# Side-chain swaps in a minibinder against a Vibrio ANR family regulator

The binder covered a helical surface of an ANR family transcriptional regulator from Vibrio, where aromatic and aliphatic side chains lie among charged ones.

Target sequence: MNSRKKTYLELAQKAVREERRRDWLEAANFWLGASQNAYGINLEWSKVRFDFCCIRYGIRPSTFSTHYFQEKGIRSPFTRF

The starting design was a 66-residue minibinder with three helices: QELVELSREDILEGAKSLIRMIAKKPKSPEKRKILRRLAKEFKRAGYPGIEELIKLYREVLKEAEQ

Backbone model:
Amino acid sequence: MNSRKKTYLELAQKAVREERRRDWLEAANFWLGASQNAYGINLEWSKVRFDFCCIRYGIRPSTFSTHYFQEKGIRSPFTRF
Amino acid sequence: QELVELSREDILEGAKSLIRMIAKKPKSPEKRKILRRLAKEFKRAGYPGIEELIKLYREVLKEAEQ
């Protein structure tokens, strides 16, 4: 297993943990990070999970970085894409 | 591949979340078709295949954004 796939799994697992805690904003944050380490089916899965978590939080996915900064006071490490 | 296998619980939770989202929508032929497709996957396999679940999410989430 290459290091990108290992990183994907770690971030996806953190995202799931935040979903279970109903922290949709942080869950979206971790799904975004997972998507940056994914390809193929994992990329597609993480992107739909990101969108889902954003909608559950009450924001459009395109505005995620703005809302994350507003709520956390720091920029997400994953908002480059 | 490991995420899909390790995430069986997550796939099931994802399917439950999709059902909850669909349940809030007004009744429509599109909603009925989505639910029928999902029910077929559960009946055949005990949970949906990841590719079909992704397709269903895209259909539902695209509608919700509009």

All structures and binding outcomes below are computational estimates, and none was measured.

At the start, binder helix 3 laid Ile50, Leu53, Ile54 and Tyr57 against target Trp45, while Ser17 and Met21 of helix 1 met target Phe52. Binder Asp10 and Arg58 formed salt bridges with target Arg20 and Glu44, respectively. Each round made one swap in the baseline, the best binder so far.

## Round 1: E52D

E52D was predicted to bind worse and was dropped. Binder Glu52, in helix 3, had no steady target contact, and the variant could not be placed reliably. Aspartate suits helices less well than glutamate, so the cost may have been to the fold.

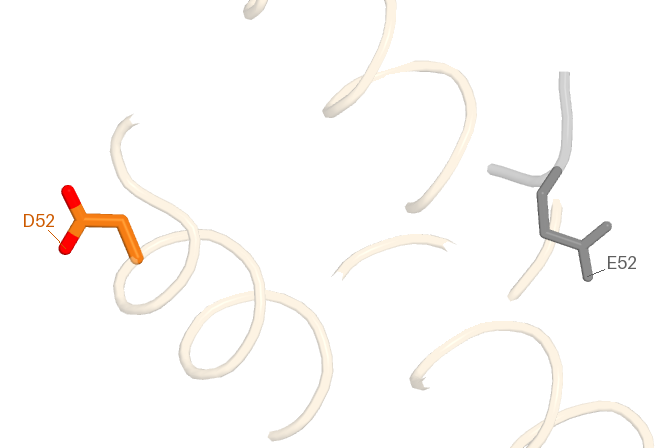
E52D overlaid on the earlier pose, with the old side chain gray and the new one orange; target residues, blue in close-ups, are too distant to appear. Each close-up shows one of several predicted models, with close polar atoms joined by dashes; only those that persist from model to model count as bonds in the text.

## Round 2: E9Y

The modelled interface deteriorated sharply with E9Y. Binder Glu9, in helix 1, made no lasting contact, yet tyrosine left the pose uncertain. The contacts did not explain why exchanging this charge for a ring cost so much.

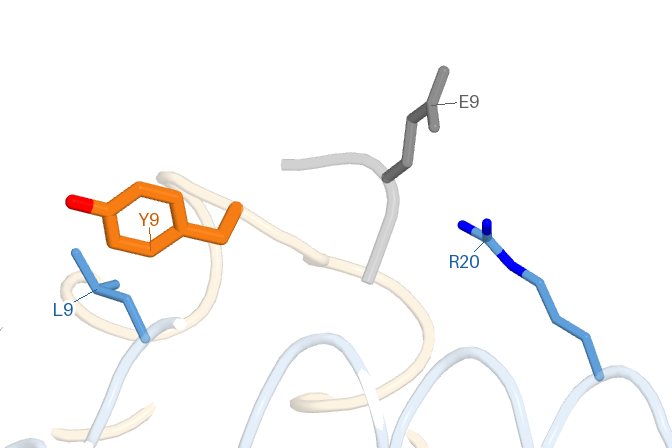
E9Y overlaid on the earlier pose, near target Leu9 and Arg20.

## Round 3: L3N

L3N underperformed badly in silico. Leu3, in the binder's N-terminal loop, had grazed target Tyr8, Asn42 and Trp45, whereas asparagine gave no dependable pose. Even light nonpolar cover beside these rings may have mattered.

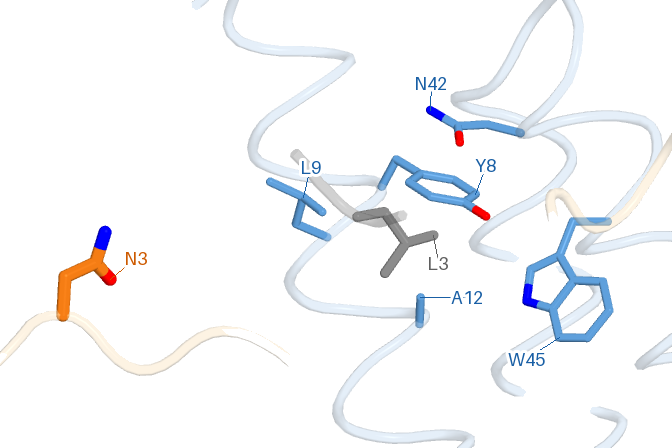
L3N overlaid on the earlier pose, with target Tyr8, Asn42 and Trp45 among its neighbours.

## Round 4: I54L

I54L was inferior by the score. Binder Ile54, in helix 3, had rested against target Ile41, Glu44 and Trp45, and the leucine variant had no convincing placement. The two side chains are equal in size, suggesting that the position of the branch mattered.

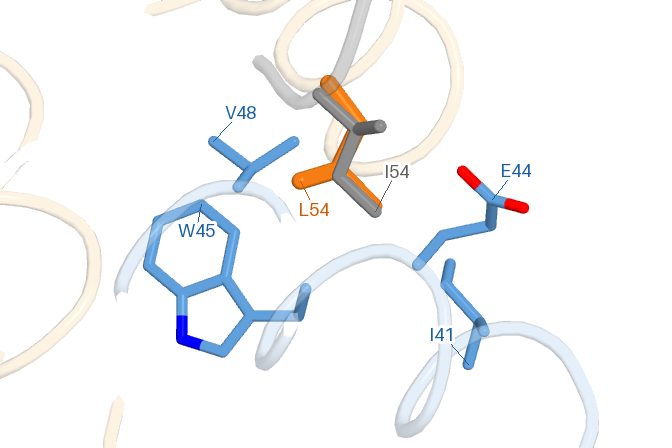
I54L beside target Ile41, Glu44, Trp45 and Val48.

## Round 5: Y57W

Predicted binding was far worse after Y57W. Binder Tyr57 had lain against target Trp45, Val48 and Phe52 and hydrogen-bonded to target Arg49. Tryptophan left the pose unresolved, perhaps because its larger ring system fitted poorly and lacked the hydroxyl.

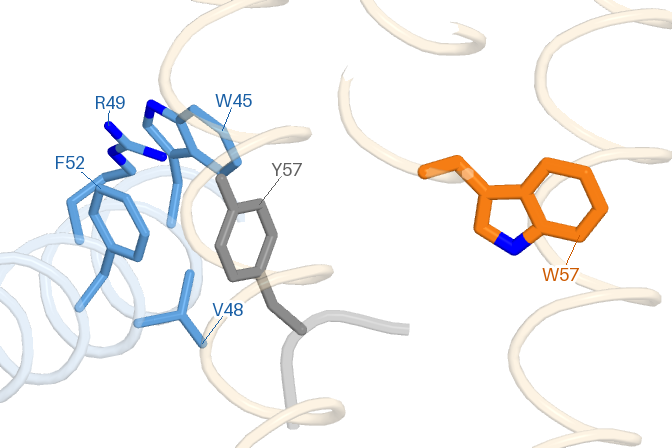
Y57W overlaid on the earlier pose, among target Trp45, Val48, Arg49 and Phe52.

## Round 6: G14H

G14H underperformed in silico, leaving the starting design as the baseline. Binder Gly14, in helix 1, had just reached target Arg49, and histidine gave no reliable pose. Glycine probably allowed a close approach that a ring obstructed.

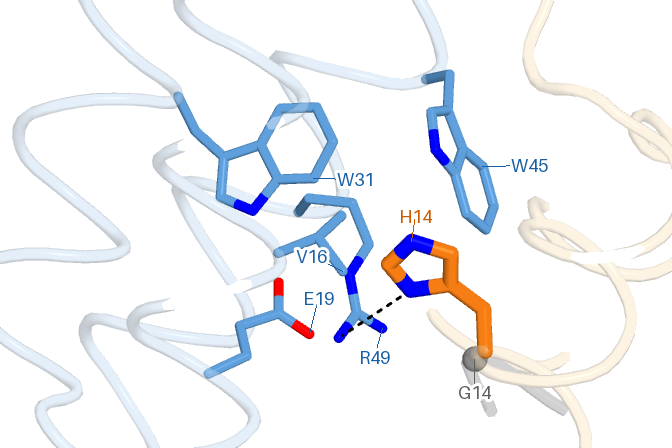
G14H with target Val16, Glu19, Trp31, Trp45 and Arg49.

## Round 7: I34E

The modelled interface improved greatly with I34E, which entered the baseline. Neither residue at this helix 2 position made steady target contact. Elsewhere, binder Leu6 gained packing against target Ala12, binder Ile11 met target Trp45, and the backbone of binder Gly14 hydrogen-bonded to target Arg49. Binder Leu53 lost target Trp45, binder Ile54 lost target Ile41, and binder Tyr57 gave up its bond to Arg49.

The effect therefore seemed indirect. Glutamate may have paired with nearby basic residues of the binder or altered how its helices sat together, bringing helix 1 more fully onto the target.

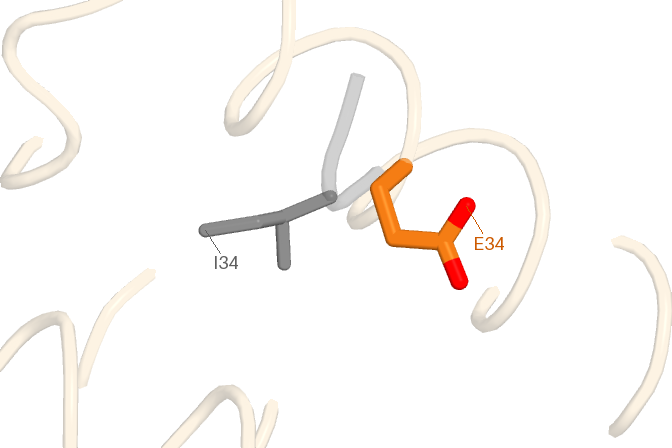
I34E with the old binder overlaid on the new pose and no target residue close enough to draw.

## Round 8: L6V

L6V was predicted to bind worse than the new baseline. Leu6, in the binder's N-terminal loop, had packed against target Ala12 and Gln13. Valine only brushed target Leu9, Ala12 and Val16, and binder Ile11 lost its contact with target Trp45. The shorter side chain apparently lacked the reach to seat this region.

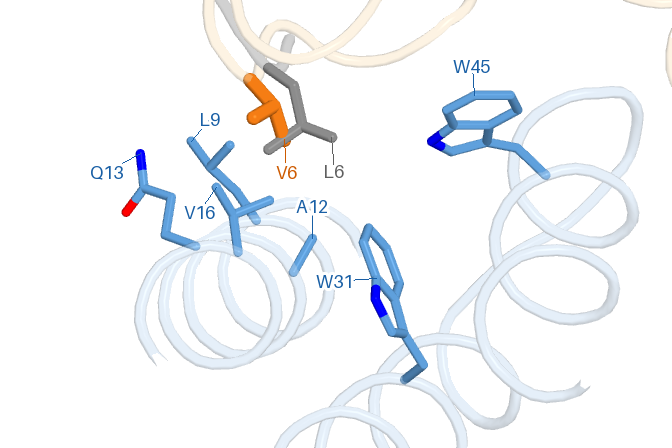
L6V near target Leu9, Ala12, Gln13 and Val16.

## Round 9: I11L

I11L scored about level with the baseline and was not kept. Both residues at this helix 1 position packed against target Trp45, so this contact seemed to tolerate either branching pattern.

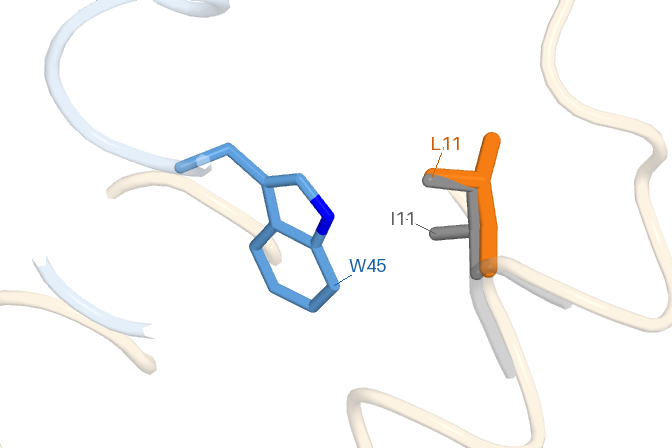
I11L beside target Trp45.

## Round 10: L6M

L6M was far inferior by the score. Binder Leu6's packing against target Ala12 and Gln13 gave way to an uncertain pose. With both shorter valine and longer, more flexible methionine falling behind, the site appeared to favor leucine's shape as well as its hydrophobicity.

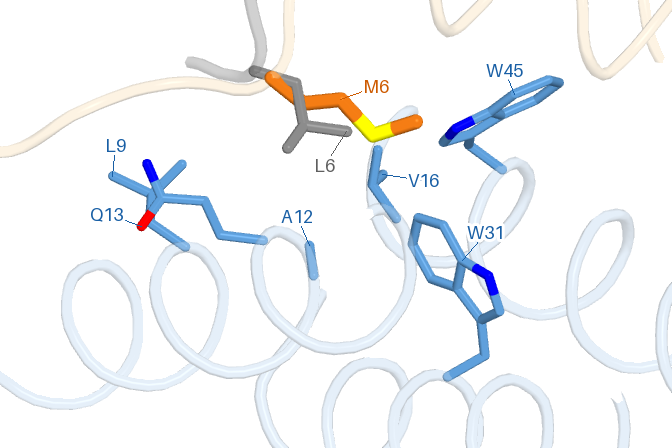
L6M near target Ala12, Gln13, Trp31 and Trp45.

## Round 11: K43E

K43E underperformed heavily in silico. Binder Lys43, in helix 2, had no persistent target contact, and the variant lacked a trustworthy pose. Reversing the charge may have disturbed the binder's own electrostatics, but the contacts offered no explanation.

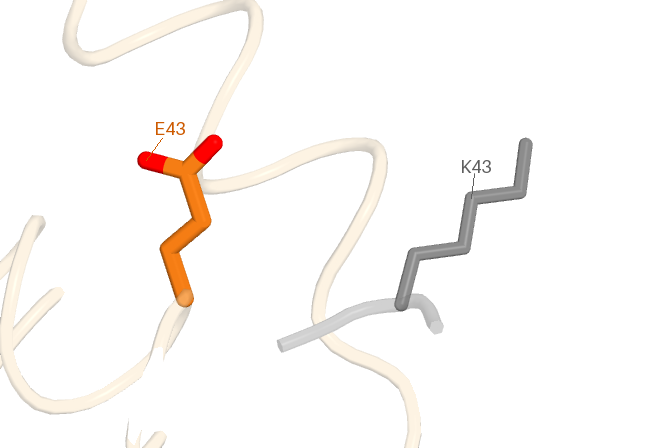
K43E overlaid on the earlier pose, with no target residue in drawing range.

## Round 12: L3K

With L3K, the modelled interface deteriorated severely. In this baseline, binder Leu3 lay against target Ile41 and Trp45, and its backbone hydrogen-bonded to target Asn42. Lysine, like asparagine earlier, left the placement in doubt, consistent with a preference for a nonpolar side chain here.

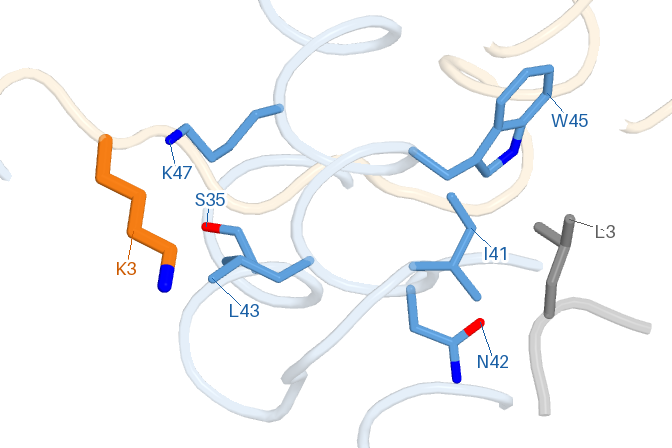
L3K overlaid on the earlier pose, near target Ile41, Asn42 and Trp45.

## Round 13: Y57H

Y57H was predicted to bind much worse. Binder Tyr57 had packed against target Val48, and histidine produced no credible pose. The bond to target Arg49 was already absent, so its loss could not be the cause. Together with the tryptophan result, this suggested that tyrosine's size and shape mattered.

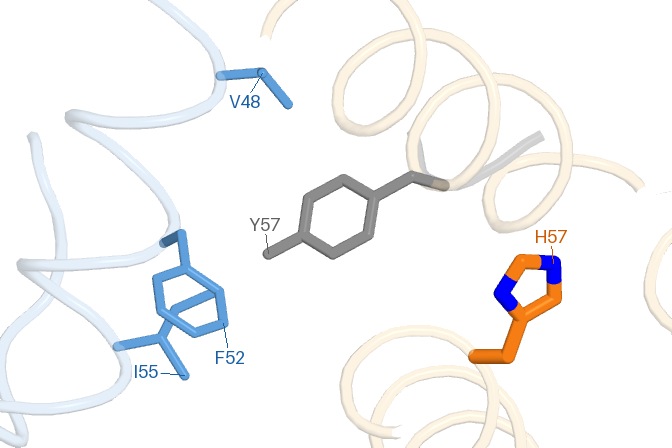
Y57H overlaid on the earlier pose, beside target Val48, Phe52 and Ile55.

## Round 14: I50Q

By the score, I50Q was greatly inferior. Binder Ile50, early in helix 3, had covered target Ile41 and Trp45, while the glutamine variant could not be positioned with confidence. A polar amide was probably a poor partner for these two hydrophobic side chains.

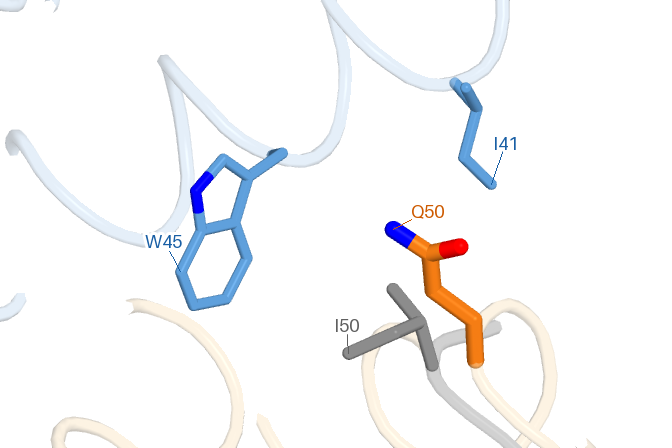
I50Q beside target Ile41 and Trp45.

## Round 15: S7P

S7P outperformed the baseline in silico and was carried forward with I34E. Binder Ser7, in the loop before helix 1, had no steady contact, and proline only skimmed target Gln13. The gains lay earlier in the chain: binder Glu2 hydrogen-bonded to the backbone of target Ile41, binder Val4 packed against target Trp45, and the backbone of binder Glu5 bonded to target Asn42. Proline restricts backbone rotation and may have held the loop along the target.

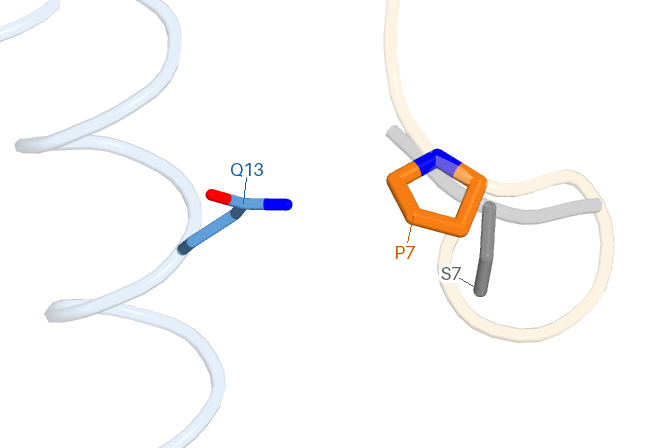
S7P beside target Gln13.

## Round 16: E52D

On the updated baseline, E52D was predicted to bind far worse. Binder Glu52 still had no regular target partner, and aspartate again left the pose uncertain. Both attempts were consistent with a weakened helix 3, though neither demonstrated it.

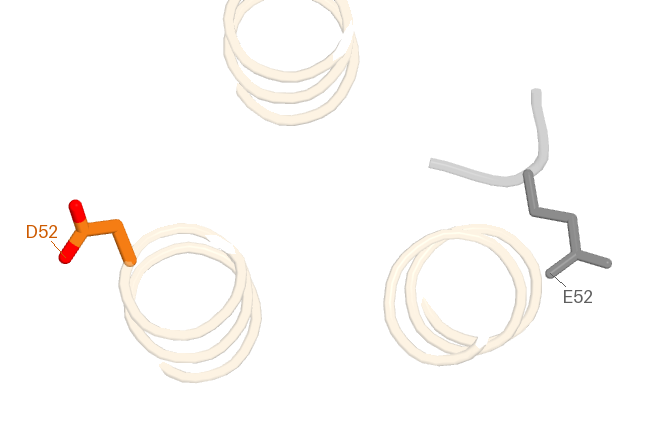
E52D overlaid on the preceding baseline's pose, with no target residue near enough to show.

## Round 17: L18A

The modelled interface deteriorated steeply after L18A. Binder Leu18, in helix 1, had spanned target Trp45, Val48 and Phe52, and the alanine variant had no reliable placement. A lone methyl group presumably left this hydrophobic patch unfilled.

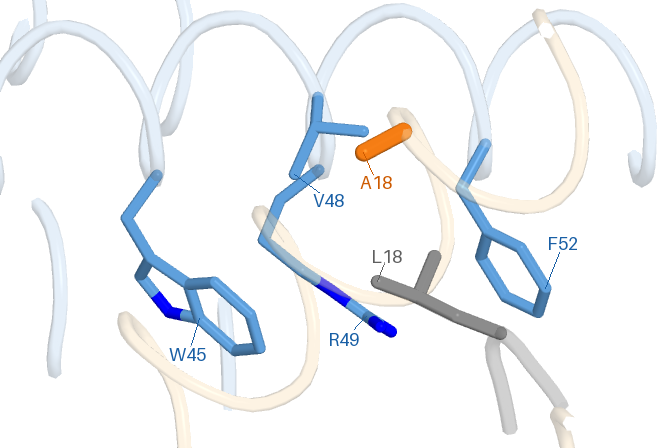
L18A overlaid on the earlier pose, with target Trp45, Val48, Arg49 and Phe52.

## Round 18: P26A

P26A was far superior by the score and was kept. Neither residue, in the loop after helix 1, made steady target contact. Binder Tyr57 nevertheless gained packing and a hydrogen bond with target Asp51, and binder Leu61 gained packing against target Ile55, while binder Glu51 lost contact with target Ile41. Removing proline's constraint may have let the helices settle differently.

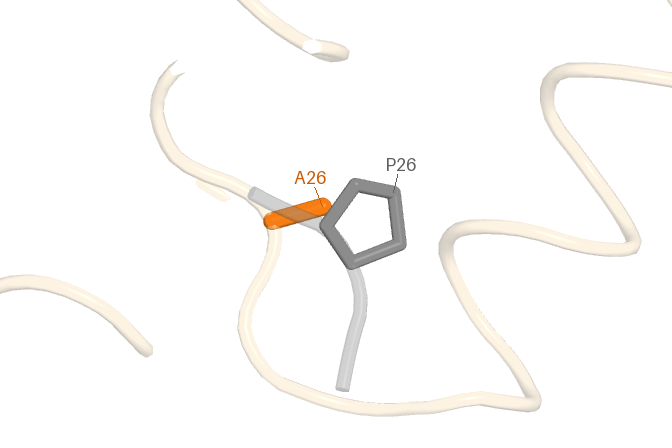
P26A, with no target residue close enough to draw.

## I34E + S7P + P26A

The best design carried I34E + S7P + P26A. It was predicted to bind far better than the start, with a confidently modelled interface.

Final sequence: QELVELPREDILEGAKSLIRMIAKKAKSPEKRKELRRLAKEFKRAGYPGIEELIKLYREVLKEAEQ

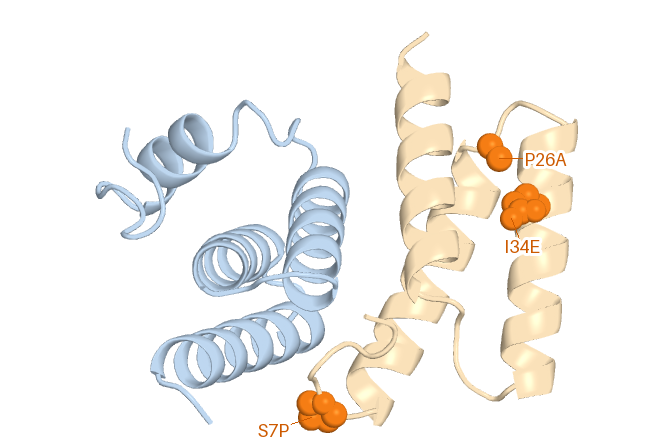
The whole final complex, with the target pale blue, the binder pale orange and the side chains of I34E + S7P + P26A as orange spheres.

## What the target wants from a binder

The predictions favored hydrophobic cover over target Trp45, Val48 and Phe52, extending to Ile41 and Ile55. Binder Leu18 spanned the centre, flanked by Val4, Met21, Ile50, Ile54, Tyr57 and Leu61. Among the side chains tried, the preferences were leucine at binder positions 3 and 18, isoleucine at 50 and 54, and tyrosine at 57, while 11 accepted either leucine or isoleucine. Leucine was also preferred at 6, where it finally met target Ala12 and Trp31.

Polar contacts surrounded this patch. Binder Glu5, Asp10 and Arg58 formed salt bridges with target Lys5, Arg20 and Glu44, respectively, although Arg58 also lay near the like charge of target Lys47. Target Arg49 hydrogen-bonded to binder Ser17 and the Gly14 backbone, target Asn42 to binder Glu5, and target Asp51 to binder Tyr57.

The predictions argued against shrinking the tested hydrophobic side chains or making them polar, against a ring at binder position 14, and against E9Y, K43E and E52D. They favored Glu34, Pro7 and Ala26, binder residues with little or no target contact that probably helped by positioning the rest of the interface.